# A minibinder at the helical face of a DUF4254 protein

A tryptophan lay at the centre of the modelled binding site on the target, a bacterial DUF4254 domain-containing protein. Acidic residues flanked it on one helix, and another helix presented a row of largely nonpolar side chains. The starting design, a 94-residue minibinder, faced this surface mainly with its helices 1 and 6.

Target sequence: MAETLGSLVDKLSIKNLRIWHLDEALEDAETPALKREELQTKRDLADRQRQELAKEIDSFLGAALRGEVRIRDEKIKMYTNTNVSSSSAIKELGNAVSELAFRNIKLWHLEDEVRRTDLPDAVIVQTKRKIDATNQERNDLMDKVDEILSNHTNSHGGNG

Starting binder sequence: GKKRKELRKLFRKFMRVASKGMKDPEIKKELKKILKKIFEILKNSPEFQEYLEKVVGPENAGSIDAAADAFVEGGLFLSFLELMNKALKFLKND

All structures and outcomes were computational predictions, and none came from an assay. Each variant carried one replacement in the binder and was compared with the incumbent, the best design up to that point.

## Middle of helix 1

Next to the starting design, the A18L variant was predicted to bind the target far better. Binder Ala18 had only grazed target Phe102, whereas leucine settled against both Phe102 and Ile105. The longer side chain probably buried more of this nonpolar patch, outweighing the loss of contact between binder Phe77 and target Ile105. A18L was carried forward.

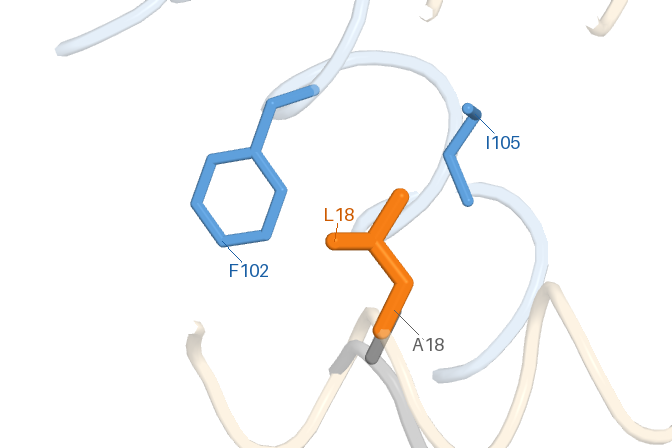
A18L beside target Phe102 and Ile105, with the old side chain in gray, the new one in orange and target residues in blue. Throughout, dashed lines are the polar contacts of just the one model drawn; only those that persist from model to model count as bonds in the text.

R12M seemed to hurt predicted binding severely. Binder Arg12 had formed salt bridges with target Glu24 and Asp112 while resting against Trp108. Uncharged methionine could supply neither bridge, which may explain why the variant could not be placed reliably on the target. Arginine was retained.

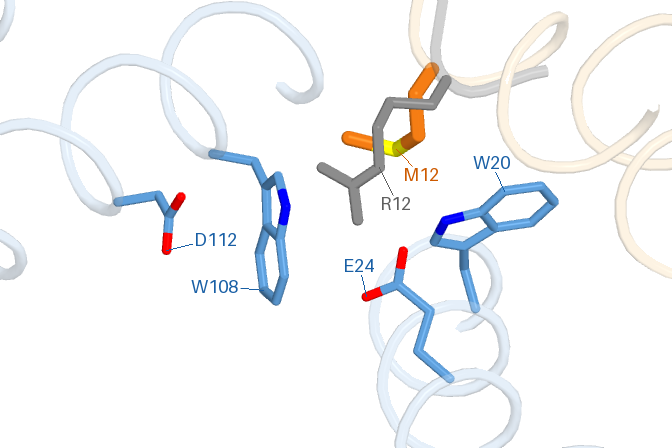
R12M with target Trp20, Glu24, Trp108 and Asp112.

The computed outcome for L18V, relative to the incumbent, was a loss. Valine still met target Phe102 and Ile105, and binder Met22 and Phe77 gained contacts with those residues, respectively, while binder Arg12 parted from target Trp108. The contacts did not clearly explain the result, although the shorter valine may have filled the space less well. Leucine stayed.

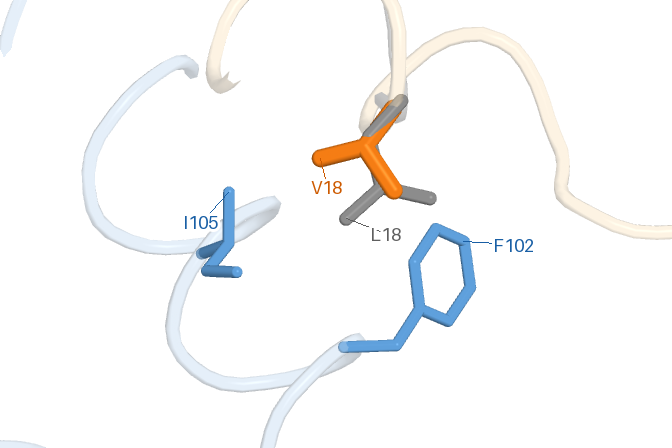
L18V beside target Phe102 and Ile105.

## Helix 6 opposite target Asn16

N85R greatly decreased the binder's predicted affinity and was discarded. Binder Asn85 had hydrogen-bonded to both the backbone and side chain of target Asn16 and touched Ile19. With arginine, no dependable bound arrangement emerged. Its long, charged side chain was probably unable to reproduce the geometry of the compact amide.

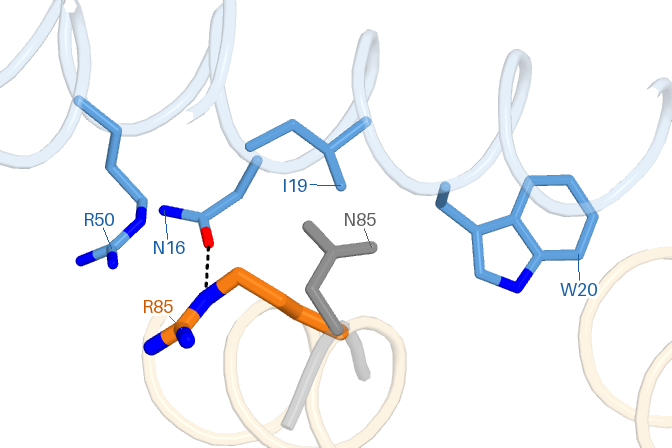
N85R with target Asn16, Ile19, Trp20 and Arg50.

## Helix 1 along the target's tryptophans

Compared with the incumbent, the M15V variant was expected to bind far worse, and it was dropped. Binder Met15 had spanned target Trp20, Ile105 and Trp108, but valine reached only Ile105. Binder Arg12 also lost its contact with target Trp108. Valine appeared too short to connect the two indole rings.

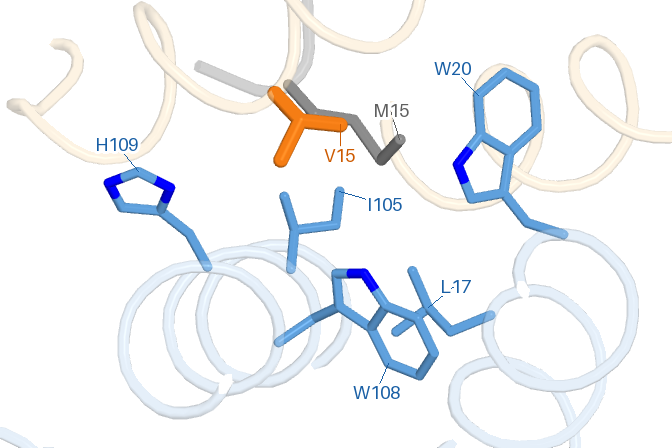
M15V among target Leu17, Trp20, Ile105, Trp108 and His109.

M15W, at the same position, appeared very damaging to modelled binding. The complex became too uncertain to show what replaced methionine's contacts. Taken with the valine result, this suggested that the space required both reach and flexibility, and that a rigid ring fitted poorly. Met15 remained.

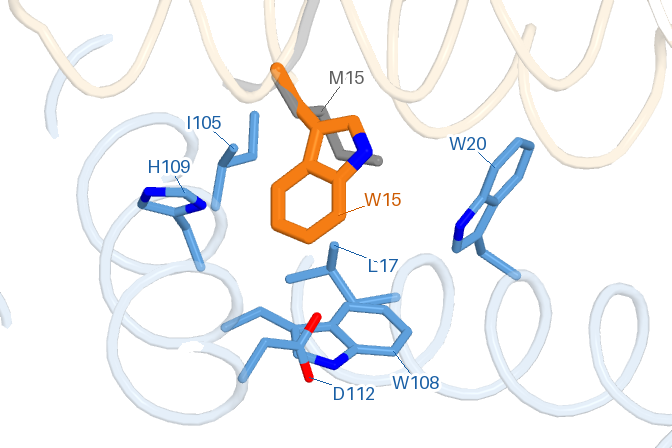
M15W among target Leu17, Trp20, Ile105, Trp108, His109 and Asp112.

For R12V, the predicted result against the incumbent was a large loss, and it was not kept. Valine had neither the charge to pair with target Glu24 and Asp112 nor arginine's reach toward Trp108, and the binder's position was left unresolved. Since a long and a short nonpolar residue both fared badly, positive charge was the likely requirement.

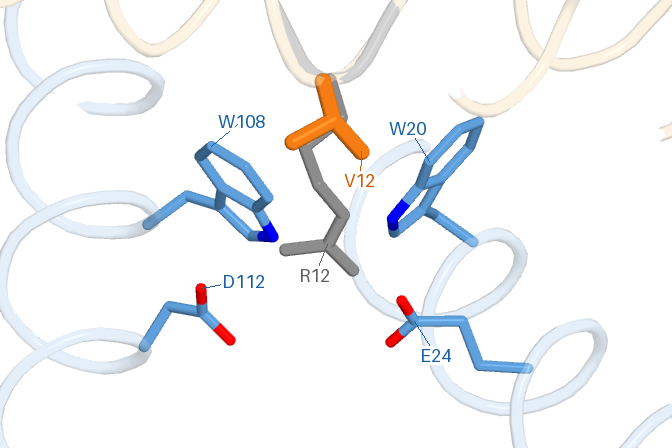
R12V, superimposed on the earlier design's pose, with target Trp20, Glu24, Trp108 and Asp112.

The F11I replacement sharply lowered computed affinity and was set aside. Binder Phe11 had lain against target Trp20, whereas the isoleucine variant gave no trustworthy complex. Hydrophobicity alone seemed insufficient, perhaps because a branched aliphatic group met the indole less fully than an aromatic ring did.

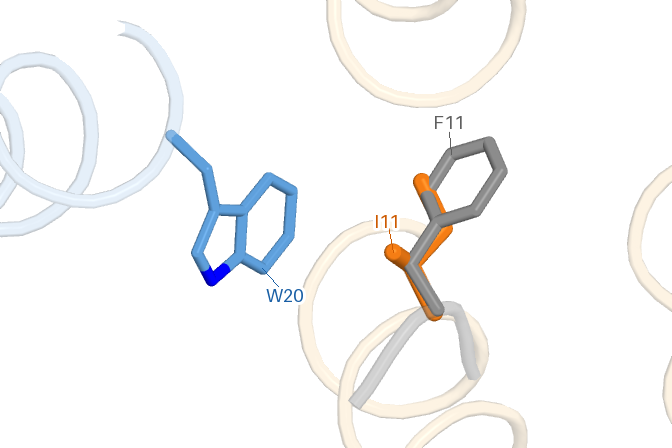
F11I next to target Trp20.

## Central turns of helix 6

Beside the incumbent, the N85W variant was modelled as a far weaker binder and was rejected. Tryptophan removed the amide that had bonded to target Asn16 and added bulk near Ile19, and no reliable placement was found. As with arginine, a larger side chain apparently could not substitute for closely fitted hydrogen bonds.

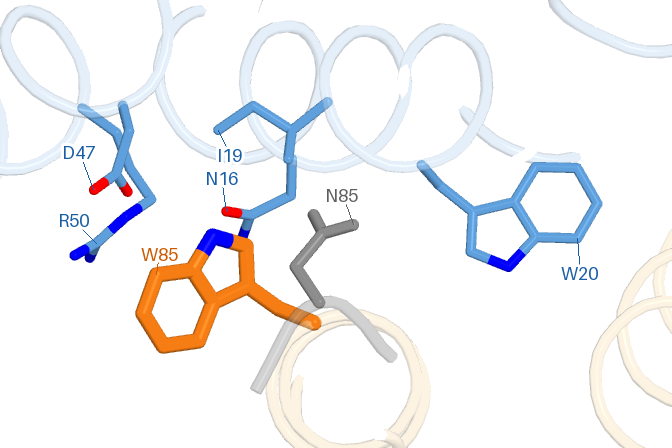
N85W with target Asn16, Ile19, Trp20, Asp47 and Arg50.

E82F seemed to impair predicted binding heavily, so glutamate was kept. Binder Glu82 had only brushed target Leu12, Asn16, Arg50 and Ala54, yet the variant's bound orientation was uncertain. Such light contacts explained little, although a negative charge near target Arg50 may have mattered.

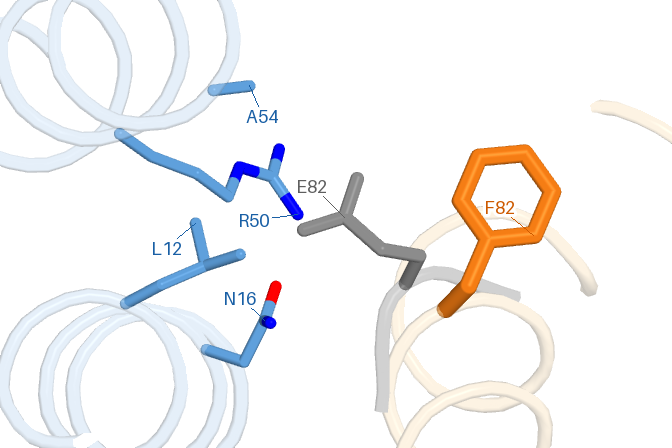
E82F near target Leu12, Asn16, Arg50 and Ala54.

With the incumbent as the reference, M84R produced a large computed loss and went no further. Binder Met84 had leaned on target Trp20, and the arginine variant could not be positioned with confidence. Burying a charge in place of a nonpolar thioether probably carried a cost in lost hydration.

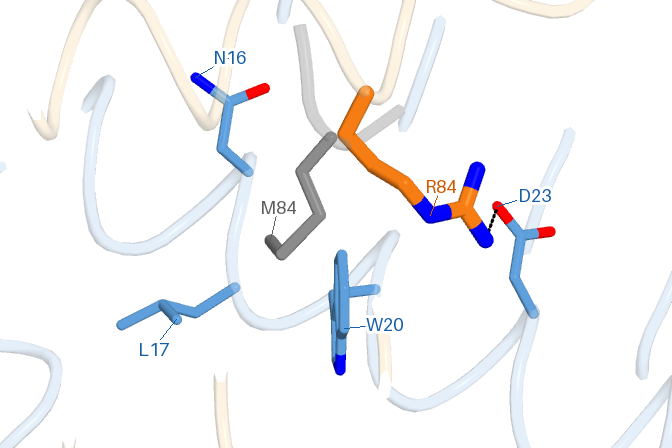
M84R with target Asn16, Leu17, Trp20 and Asp23.

F80M strongly reduced the expected affinity and was not adopted. Binder Phe80 had made only marginal contact with target Ile105, and methionine yielded no convincing complex. That contact did not account for so large an effect; the ring may instead have supported the binder's own fold.

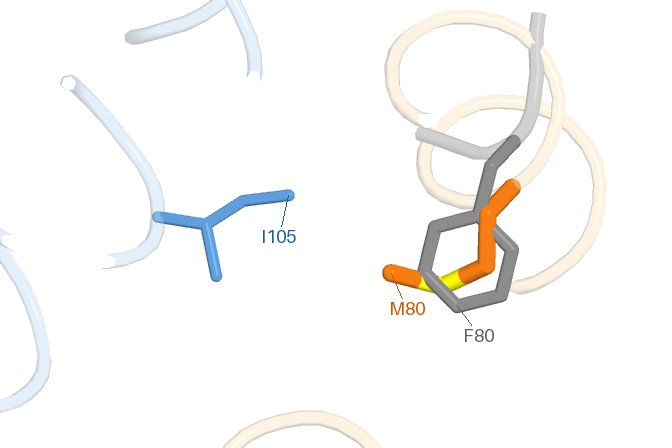
F80M near target Ile105.

## Charged positions on helix 1

Next to the incumbent, the K20E variant was predicted to bind better. Neither lysine nor glutamate at binder position 20 touched the target consistently, so the contacts offered no explanation. The charge reversal might have acted through long-range electrostatics or eased repulsion within the highly basic helix 1. A18L+K20E became the incumbent.

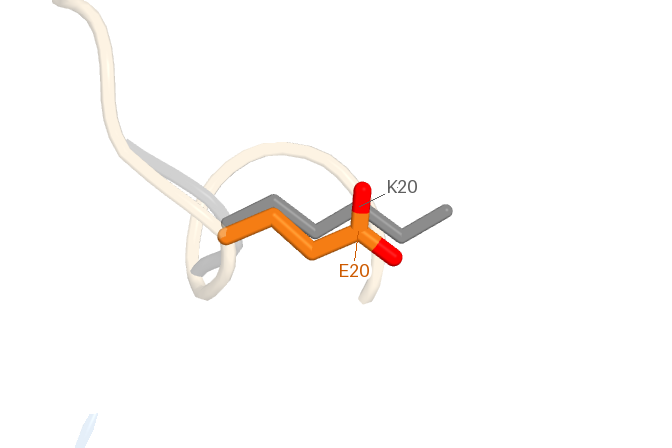
K20E, with no target residue close enough to be drawn.

R8V appeared to harm modelled binding greatly, and arginine was kept. Binder Arg8 had stretched along target Trp20, Asp23, Glu24 and Glu27, hydrogen-bonding to the Trp20 backbone and forming a salt bridge with Glu27. Valine merely touched the two glutamates. Elsewhere, binder Glu82 lost the interactions it made in the incumbent: packing with target Leu12, a hydrogen bond to Asn16 and a salt bridge to Arg50. New contacts from binder Ser19 to target Lys106 and from binder Leu88 to target Asp23 apparently did not compensate.

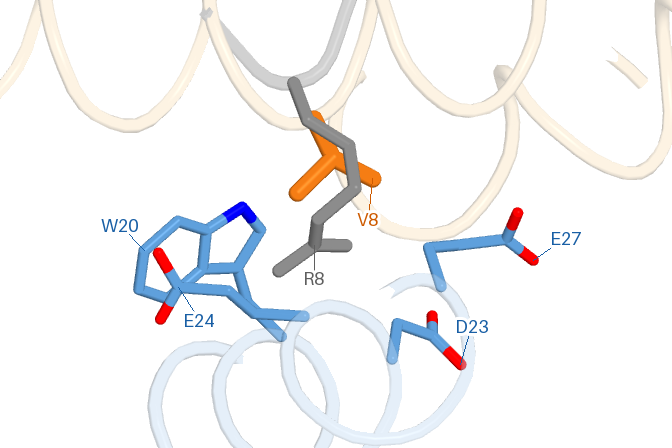
R8V with target Trp20, Asp23, Glu24 and Glu27.

## Helix 6 near target Arg50

The predicted binding outcome for K86W, set against the incumbent, was a gain. Binder Lys86 had sat near the likewise positive target Arg50, whereas tryptophan made no persistent target contact. Relief of repulsion was therefore a more plausible cause than packing by the new ring. Binder Lys23 also gained a salt bridge with target Glu99 and binder Leu88 met target Trp20, while binder Arg12 lost its bridge to target Asp112. K86W was carried forward.

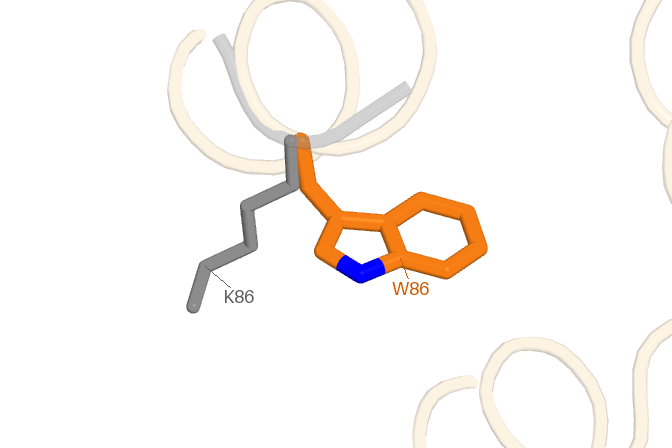
K86W, with no target residue near enough to be shown.

## The interface as a whole

The best design overall was A18L+K20E+K86W. It was predicted to bind far better than the starting design, and its interface was modelled with confidence.

Final binder sequence: GKKRKELRKLFRKFMRVLSEGMKDPEIKKELKKILKKIFEILKNSPEFQEYLEKVVGPENAGSIDAAADAFVEGGLFLSFLELMNWALKFLKND

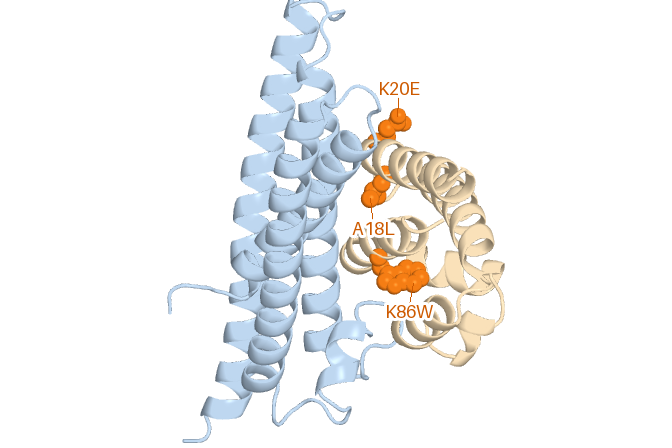
The whole final complex, with the target in pale blue, the binder in pale orange and the side chains of A18L+K20E+K86W as orange spheres.

The predictions favored a closely fitted nonpolar centre. On the binder, this meant aromatic Phe11 and nonpolar Met84 against target Trp20, flexible Met15 across target Trp20, Ile105 and Trp108, and leucine rather than alanine or valine at position 18, against target Phe102 and Ile105. Around that centre, they favored long, positive side chains at binder positions 8 and 12, facing the acidic patch around target Glu24, and the small amide of binder Asn85 at target Asn16. Binder Glu82, which paired with target Arg50 in the final model, and binder Phe80 were also best left in place.

The predictions argued against shortening or neutralizing the two arginines, shrinking binder position 15, adding bulk at positions 15 or 85, and placing a charge at position 84. A positive binder residue near target Arg50 also seemed best avoided. Beyond the better filling at position 18, the computed gains came from replacing the binder's peripheral Lys20 and Lys86 while leaving the central side chains unchanged.